# Reading an Interface Residue by Residue: A Minibinder on a KH Domain

The most distinctive feature of this site is a phenylalanine that the target holds out in a loop, where a binder can surround it with side chains of its own. The target is a K Homology (KH) domain-containing protein from *Nocardia puris*, and the sequence shown may be one domain of it. KH domains are best known for binding single-stranded nucleic acids. The binder is a helical minibinder of 92 residues.

Nothing here was measured in a laboratory: the structures and the effects of every mutation alike are computed by a structure prediction model.

Target sequence: MAERRSSATETVTIGTTIYTVAMSTFVATLTGPRGATYTAVENIRSGTWSVITGSGRPLTVGGRVVRMRRHGNQFEVLGPAGPHSR

Starting binder sequence: DEEEEEEEEEEITPAQRARLIRRARALRGMLRRMAPYANDPDYILAIIQLLNFAQKLLRNLRGGRSRGVRFNIYILIFHIRFLRRFIARSRR

Computed backbone of the complex, before any changes:
């Protein structure tokens, strides 16, 4: 099979959920296993990315807003949420 | 706990909601008009992704949702400005 589906091979795991990632220069779409789509956007001031759900609110895991860092076409999910909690 | 940090976000009035809907529609229109000028597949994809985001924002606004809508408008404005600059630069 000579398929050229580059977006189908990129994923990110957030909490226990695996999302398929479609990355552009400034924006990404995360597609969950049930087909829900979220938009990931970069905060220019911090350089980190957040995930906006269909309701328009930031995605959280365990009550903490998810933050990610982009490395090329992949996302690294950042560890514990709040640096202010230290 | 840190999940109680949005208590300053108040309900939006019907007049404010109408204005936000008009603004979101205008931003969606700007995105649509940018598409023919985008020569780069990444910029085209970004436009599509922002259009989907704008449509969800409009659905949420029309559905009576108030939380996060102003932030989502800001996201659109900021990324449209950024994308417009990149498209313009790429055509020079």
């Amino acid at each position: 099979m000579a398929e050229r589906r580059s977006s189908a091979t990129e994923t990110v795991t957030i909490g226990t959920t695996i999302y398929t990632v479609a990355m552009s220069t400034f924006v990404a779409t995360l597609t969950g296993p049930r087909g829900a789509t979220y938009t990931a956007v970069e905060n220019i001031r911090s350089g980190t990315w957040s995930v906006i759900t269909g309701s328009g609110r930031p995605l959280t895991v365990g009550g903490r807003v998810v933050r990610m860092r982009r490395h090329g076409n992949q996302f690294e999910v950042l560890g514990p949420a709040g640096p202010h909690s230290r | 706990d840190e999940e109680e940090e949005e208590e300053e976000e108040e309900e939006i009035t019907p007049a404010q909601r109408a204005r936000l809907i008009r603004r979101a529609r205008a931003l969606r229109g700007m995105l649509r008009r940018m598409a023919p000028y985008a020569n780069d597949p990444d910029y085209i994809l970004a436009i599509i992704q922002l259009l989907n985001f704008a449509q969800k924002l409009l659905r949420n606004l029309r559905g009576g949702r108030s939380r996060g809508v102003r932030f989502n408008i800001y996201i659109l404005i900021f990324h449209i400005r950024f994308l417009r600059r990149f498209i313009a630069r790429s055509r020079r």

The exposed phenylalanine is the target's Phe26. In the starting model, the binder's helix 3 covers it with His79, Phe82, Leu83 and Phe86. Nearby, Ile75 and Phe78 on the same helix rest on the target's Val41, Ile52 and Ile44. Helix 2 runs along another face, where Leu45, Gln49, Leu50, Phe53, Lys56 and Asn60 meet target residues from Ala22 to Ser55. The loop between the helices lies near the target's Gly56 and Arg57.

Each mutant below is compared with the template, the best design so far. A mutation joins the template only if the mutant is predicted to improve on it.

## Asn72 to Lys

Asn72 sits on helix 3, where its side chain hydrogen-bonds to the backbone of the target's Gly56 and rests against that glycine. The mutation replaces a small, neutral amide with a long, positively charged chain.

The Asn72 to Lys mutant should bind the target far less tightly than the template, which stays as it was. The model finds no placement it trusts for this mutant, so there are no new contacts to read. Lysine is probably too long, and its charge unhelpful, in a spot that suits a compact amide.

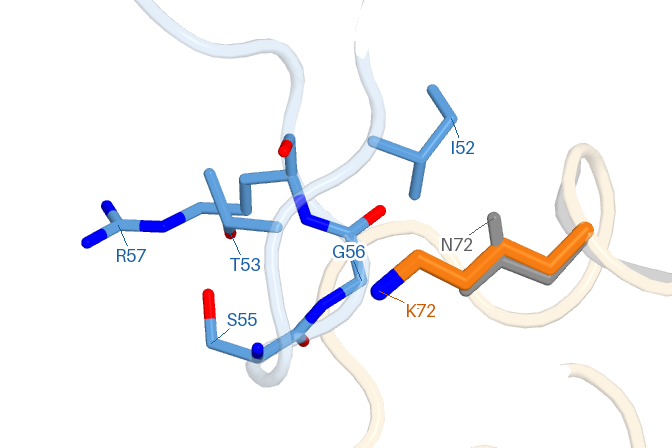
Asn72 to Lys, laid onto the template's pose, near the target's Ile52, Thr53, Ser55, Gly56 and Arg57; the old side chain is gray, the new one orange and the target blue. Here and below, any dashes link polar atoms that lie close in one sampled model; a bond that most other predictions lack is treated as absent in the text.

## Glu2 to Asn, Ile75 to Phe and Phe78 to Tyr

Glu2, in the loop at the start of the binder, has no steady contact with the target. On helix 3, Ile75 packs against the target's Val41 and Ile52, and Phe78 against its Ile44.

This triple-mutant form of the binder is predicted to grip the target far less tightly, and the template is kept. Phe75 still meets Val41 but no longer Ile52, while Tyr78 keeps Ile44. Elsewhere, Asn72 loses its hold on Gly56 and His79 its packing on Val41. One possible reading is that the larger ring at position 75 shifts the helix, but the mutations came together and none can be blamed alone.

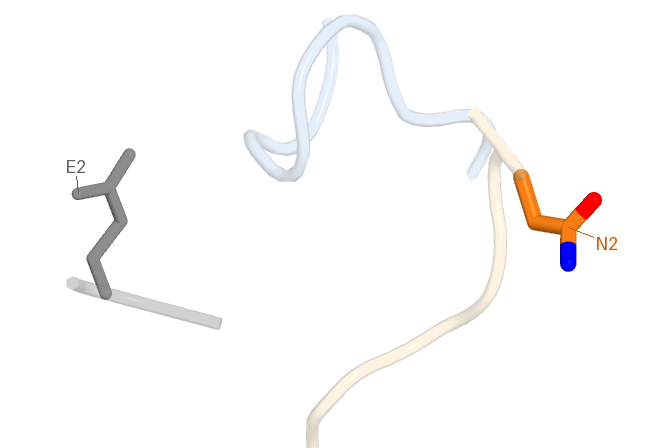
Glu2 to Asn, with the old binder laid onto the new pose; no target residue is close enough to be drawn.

## Ile75 to Leu

Here position 75 changes alone. Ile75 fits against the target's Val41 and Ile52, and leucine has the same atoms in a different branching pattern.

What is modeled in this case is Ile75 to Leu, and it appears to impair binding to the target severely. The template does not change. The prediction gives no trustworthy pose. Since size and greasiness are matched, the shape of the side chain is the likeliest issue, though the contacts cannot confirm it.

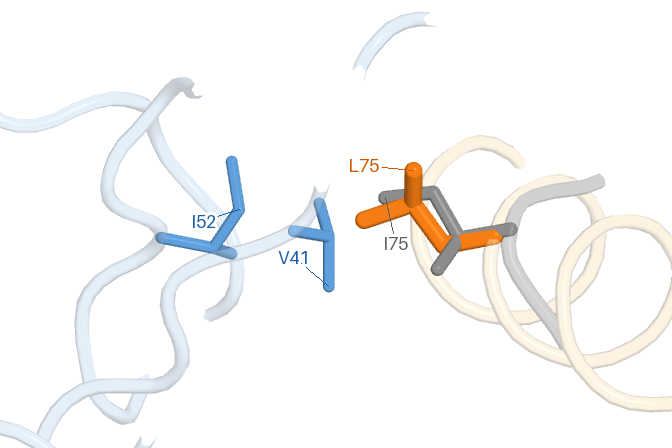
Ile75 to Leu beside the target's Val41 and Ile52.

## Leu45 to Phe, Leu50 to Phe and Phe53 to Leu

These positions lie along helix 2. Leu45 packs on the target's Ser24, Leu50 on its Val27, and Phe53 on its Thr39 and Ile52. The mutant has larger side chains at the first two and a smaller one at the third.

The triple mutant's engagement with the target likely fades, and by a wide margin, so the template stands. No dependable pose emerges. Redistributing bulk along a packed helix may spoil its fit, but the separate effects cannot be told apart.

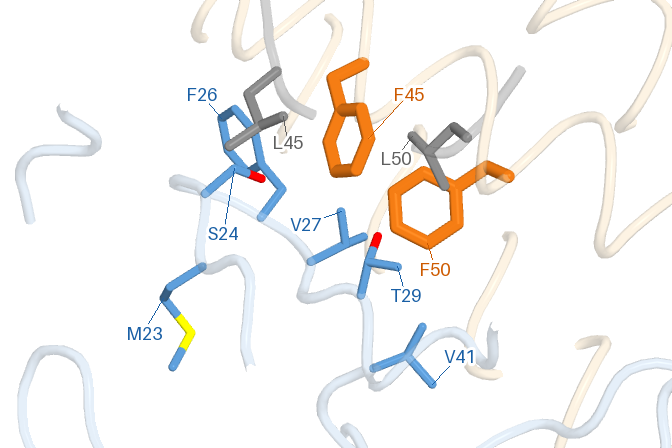
Leu45 to Phe and Leu50 to Phe near the target's Met23, Ser24, Phe26, Val27, Thr29 and Val41.

## Asn60 to Asp

Asn60, on helix 2, hydrogen-bonds through its side chain to the backbone of the target's Gly54 and Ser55 and packs on Ser55. Aspartate is almost the same size but trades the amide for a negative charge.

The Asn60 to Asp mutant should bind the target far less tightly than the template, which remains in place. The model cannot settle the complex. With size nearly constant, loss of the amide and gain of charge are the probable causes.

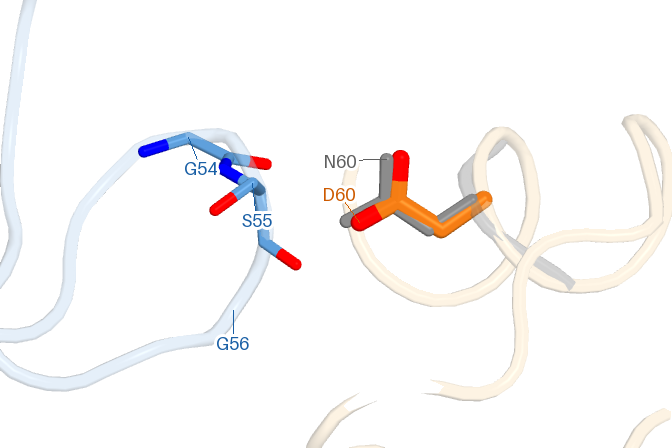
Asn60 to Asp, laid onto the template's pose, near the target's Gly54, Ser55 and Gly56.

## Phe71 to Leu

Phe71 is on helix 3 at the edge of the interface, only just reaching the target's Ile52. Leucine keeps the position hydrophobic but removes the ring.

The Phe71 to Leu form of the binder is predicted to grip the target about as tightly as before, so the template is not replaced. Leu71 now grazes Pro58 instead, and Phe82 loses its packing on Phe26. A residue with so little contact probably has little to lose.

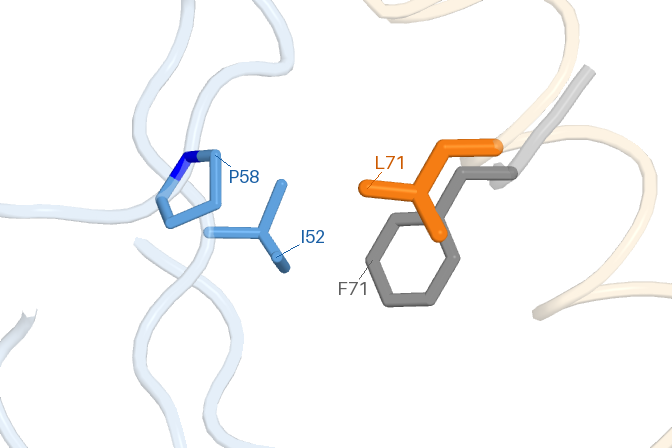
Phe71 to Leu near the target's Ile52 and Pro58.

## Glu3 to Arg, Phe53 to Arg and Arg65 to Leu

Glu3, in the opening loop, lies at the fringe near the target's Gly63. Phe53, on helix 2, packs on Thr39 and Ile52. Arg65, in the loop between the helices, rests on Ser55.

What is modeled in this case is all three mutations together, and they appear to impair binding to the target greatly. None is carried forward. The new side chains have no reliable placement. A charged arginine in place of Phe53 would sit poorly against Ile52, which may contribute, though the trial does not isolate it.

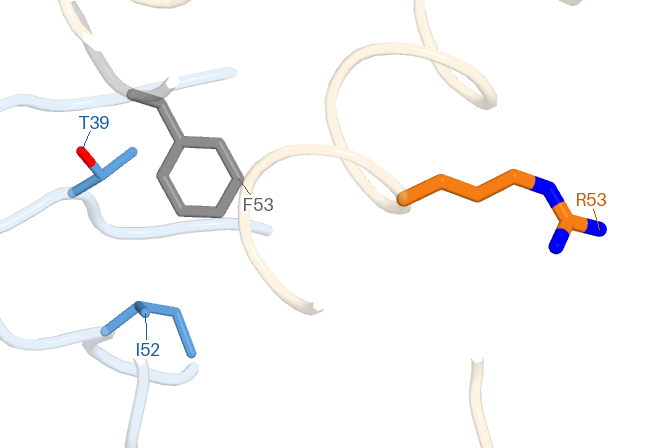
Phe53 to Arg, laid onto the template's pose, beside the target's Thr39 and Ile52.

## Phe86 to Gly

Phe86, near the end of helix 3, packs on the target's Phe26. Glycine removes the side chain altogether.

The Phe86 to Gly mutant's engagement with the target likely fades dramatically, and the template is retained. No convincing pose remains. The simplest inference is that Phe26 loses a hydrophobic neighbor; glycine also tends to loosen helices.

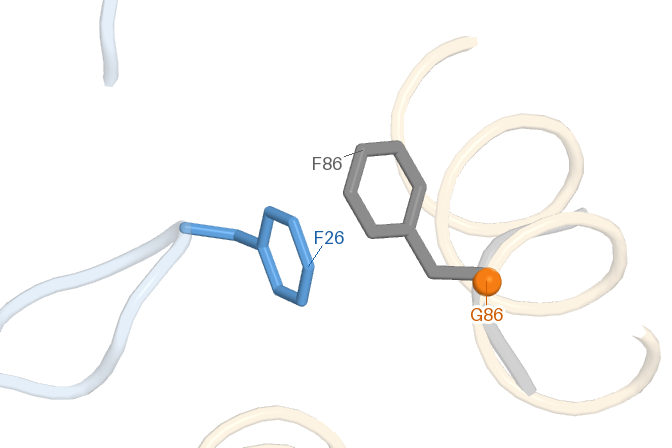
Phe86 to Gly beside the target's Phe26.

## Lys56 to Asn, Arg67 to Phe and Asn72 to Thr

Lys56, on helix 2, hydrogen-bonds to the target's Thr37, both side chain and backbone. Arg67, in the loop, packs on the target's Arg57. Asn72, on helix 3, holds Gly56 as described earlier.

This mutant should bind the target far less tightly than the template, which is unchanged. Asn56 only brushes Gly54, and Thr72 has no steady contact. Phe67 does pack on Gly56 and Arg57, and Phe71 gains Val41, but Ile75 loses Ile52 and His79 loses Val41. The new packing probably does not repay the lost hydrogen bonds, although the mutations cannot be judged singly.

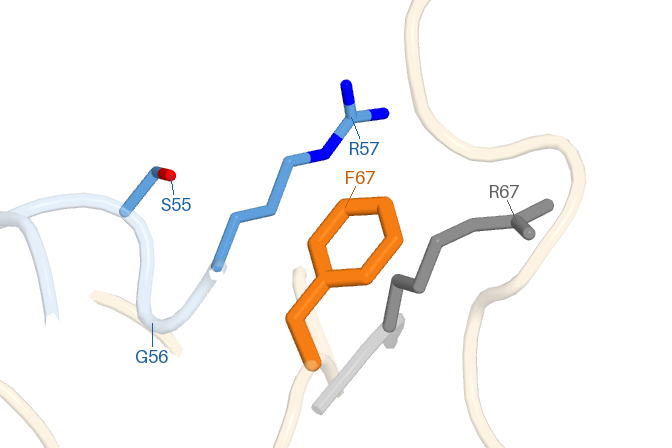
Arg67 to Phe near the target's Ser55, Gly56 and Arg57.

## Asn60 to His

Position 60 returns, again alone. Asn60 still bonds to the backbone of the target's Gly54 and Ser55. Histidine is polar too, but bulkier and ring-shaped.

The Asn60 to His form of the binder is predicted to grip the target far less tightly, so Asn60 stays. The model offers no pose worth trusting. Like aspartate, histidine lacks the side-chain amide, and that shared loss may matter most.

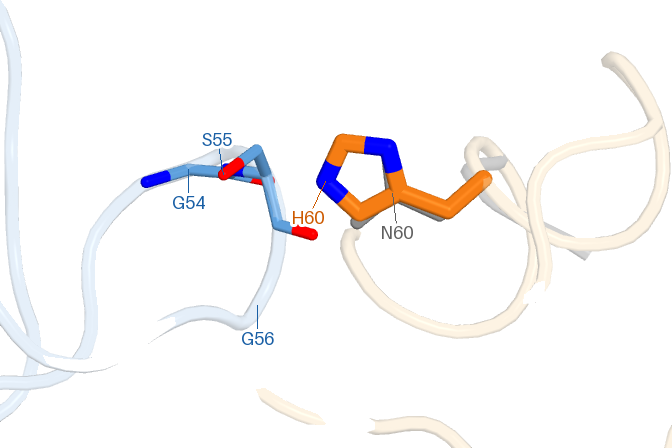
Asn60 to His, laid onto the template's pose, near the target's Gly54, Ser55 and Gly56.

## Leu45 to Trp

Leu45, on helix 2, packs on the target's Ser24. Tryptophan is much larger.

What is modeled in this case is Leu45 to Trp, and it appears to impair binding to the target strongly. The template keeps its leucine. No firm pose is found, and the likely reason is that there is too little room for the bigger side chain.

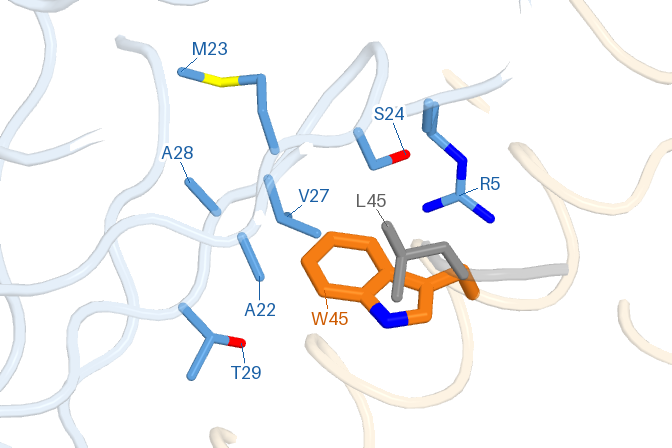
Leu45 to Trp near the target's Arg5, Ala22, Met23, Ser24, Val27, Ala28 and Thr29.

## Phe82 to Arg

Phe82, on helix 3, packs on the target's Phe26 and Ile44. Arginine swaps the ring for a long, positively charged chain.

The Phe82 to Arg mutant's engagement with the target likely intensifies, and this mutant becomes the new template. Arg82 still packs on Phe26 and forms a salt bridge with the target's Glu42, though its packing on Ile44 is no longer seen. The gain plausibly comes from pairing opposite charges while keeping contact with the phenylalanine.

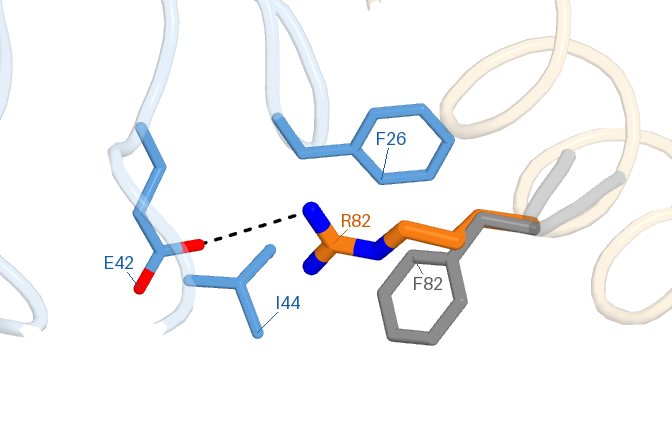
Phe82 to Arg near the target's Phe26, Glu42 and Ile44.

## Tyr43 to Phe

From here the template carries Arg82. Tyr43, on helix 2, lies at the margin near the target's Thr25, and phenylalanine differs from it only by a missing hydroxyl.

The Tyr43 to Phe mutant should bind the target about as well as the template, so Tyr43 remains. Phe43 packs more closely on Thr25, yet no benefit is predicted. The hydroxyl seems to contribute little here.

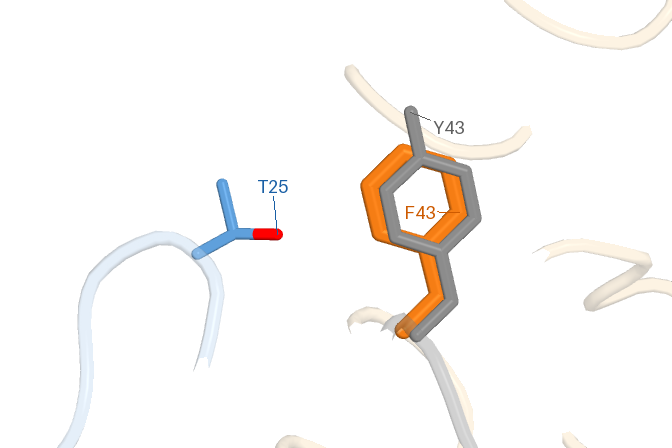
Tyr43 to Phe beside the target's Thr25.

## Glu2 to Lys, Gln49 to Met and Ile75 to Ser

Glu2 has no steady contact. Gln49, on helix 2, hydrogen-bonds to the backbone of the target's Ala22 and to Ser24 and Thr29, and packs on Val27 and Ala28. Ile75 packs on Val41 and Ile52.

This form of the binder is predicted to grip the target far less tightly, and the template is kept. No credible pose appears. Methionine cannot replace glutamine's hydrogen bonds, and serine is small and polar where Ile75 was greasy; either may contribute.

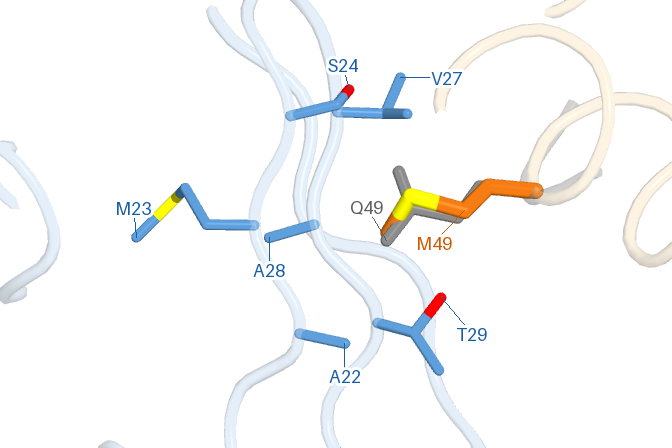
Gln49 to Met near the target's Ala22, Met23, Ser24, Val27, Ala28 and Thr29.

## Tyr43 to His, Gly68 to Tyr and Phe78 to Arg

Tyr43 lies near Thr25 without firm contact. Gly68, in the loop, comes only marginally close to the target's Gly56. Phe78, on helix 3, packs on Ile44.

What is modeled in this case is the three mutations together, and they appear to enhance binding to the target. All three join the template. Tyr68 now packs on Gly56, Arg57 and Pro58, and Phe71 also gains Pro58. His43 is as peripheral as Tyr43 was, and Arg78 merely skims Ile44. Arg67 no longer sits close to the target's like-charged Arg57. The new aromatic packing is a plausible source of the gain, but it is not isolated.

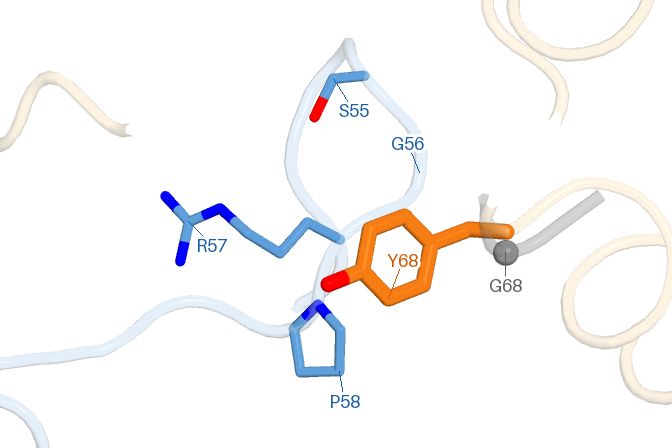
Gly68 to Tyr near the target's Ser55, Gly56, Arg57 and Pro58.

## Ala46 to Phe, Gln49 to His and Ile75 to Val

The template now carries His43, Tyr68, Arg78 and Arg82. Ala46, on helix 2, lightly approaches Ser24, while Gln49 and Ile75 keep the roles described above.

The triple mutant's engagement with the target likely fades sharply, so the template is unchanged. The pose cannot be trusted. A bulky ring at position 46 might crowd the helix, but the changes at 49 and 75 confound any verdict.

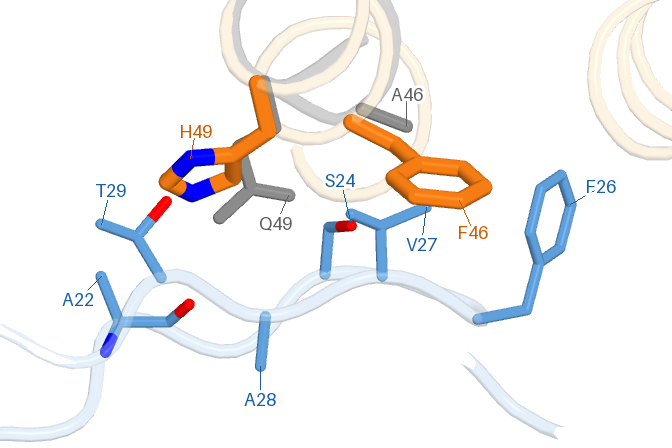
Gln49 to His and Ala46 to Phe, laid onto the template's pose, near the target's Ala22, Ser24, Phe26, Val27, Ala28 and Thr29.

## Glu7 to His, Asn60 to Leu and Leu83 to Phe

Glu7, in the opening loop, has a slight contact with the target's Arg57. Asn60 bonds to the backbone of Gly54 and Ser55, and Leu83, on helix 3, packs on Phe26.

This mutant should bind the target far less tightly than the template, which holds its place. His7 has no steady contact, and Phe83 still packs on Phe26. Leu60 still packs on Ser55 but cannot make the hydrogen bonds, which probably matters, though the trial leaves the shares unclear.

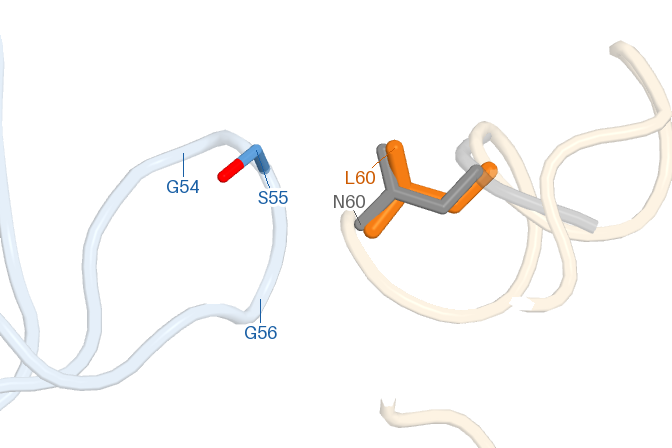
Asn60 to Leu near the target's Gly54, Ser55 and Gly56.

## Leu58 to Ile

Leu58 is on helix 2 but has no steady contact with the target. Isoleucine is a similar hydrophobic residue.

The Leu58 to Ile form of the binder is predicted to grip the target about as tightly, so Leu58 is kept. Ile58 makes no steady contact either, which fits the lack of effect.

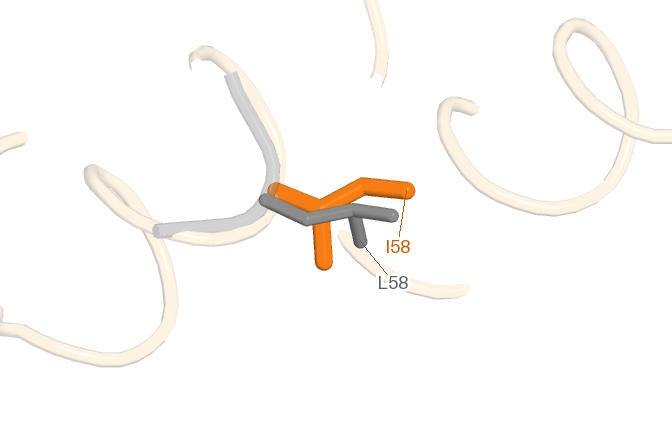
Leu58 to Ile; no target residue is close enough to be drawn.

## Phe86 to Leu

Phe86 now packs on both Thr25 and Phe26 of the target. Leucine is smaller and not aromatic, but still hydrophobic.

What is modeled in this case is Phe86 to Leu, and it appears to leave binding to the target essentially unaffected. The template keeps Phe86. Leu86 touches the same residues, so hydrophobic bulk seems to suffice here without a ring.

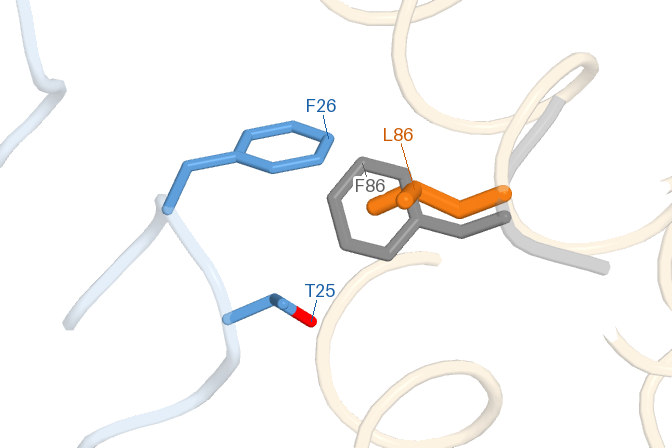
Phe86 to Leu near the target's Thr25 and Phe26.

The overall best design is therefore the last template. It differs from the start by Tyr43 to His, Gly68 to Tyr, Phe78 to Arg and Phe82 to Arg, and is predicted to bind better than the starting design.

Final binder sequence: DEEEEEEEEEEITPAQRARLIRRARALRGMLRRMAPYANDPDHILAIIQLLNFAQKLLRNLRGGRSRYVRFNIYILIRHIRRLRRFIARSRR

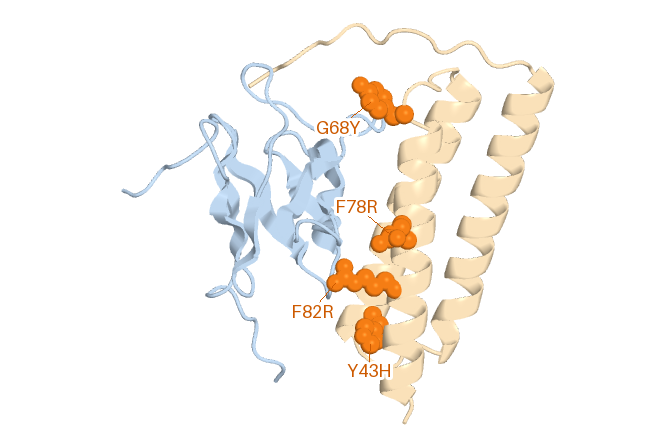
The whole final complex, with the target pale blue, the binder pale orange and the side chains that differ from the start shown as orange spheres.

## What this target wants from a binder

The predictions favor a hydrophobic cover over the target's Phe26. Position 86 accepts phenylalanine or leucine but not glycine. Position 82 favors arginine, which can stay against Phe26 while pairing with Glu42.

They also favor small, exact polar contacts with the target's backbone. Keep asparagine at position 60: aspartate and histidine each fail alone in the model, and leucine fares badly in company. Keep asparagine at 72 as well, since lysine alone is strongly disfavored and threonine does poorly within a group. Gln49 and Lys56 look worth keeping for their hydrogen bonds, but they were changed only alongside other residues.

In the packed stretches, shape appears to matter as much as greasiness. Position 75 favors isoleucine, with even leucine predicted to be costly, and position 45 favors leucine over tryptophan. Phe53 and Leu50 probably belong to this core, though neither was tested alone.

Near Gly56, Arg57 and Pro58, a tyrosine at position 68 is promising, with the caution that it arrived with two other mutations. Avoid oversized side chains in tight places, charge where an amide is needed, and the loss of hydrophobic cover over Phe26. Positions 43, 58 and 71 tolerate the conservative single changes tried, so they offer freedom but, on this evidence, little to gain from such swaps.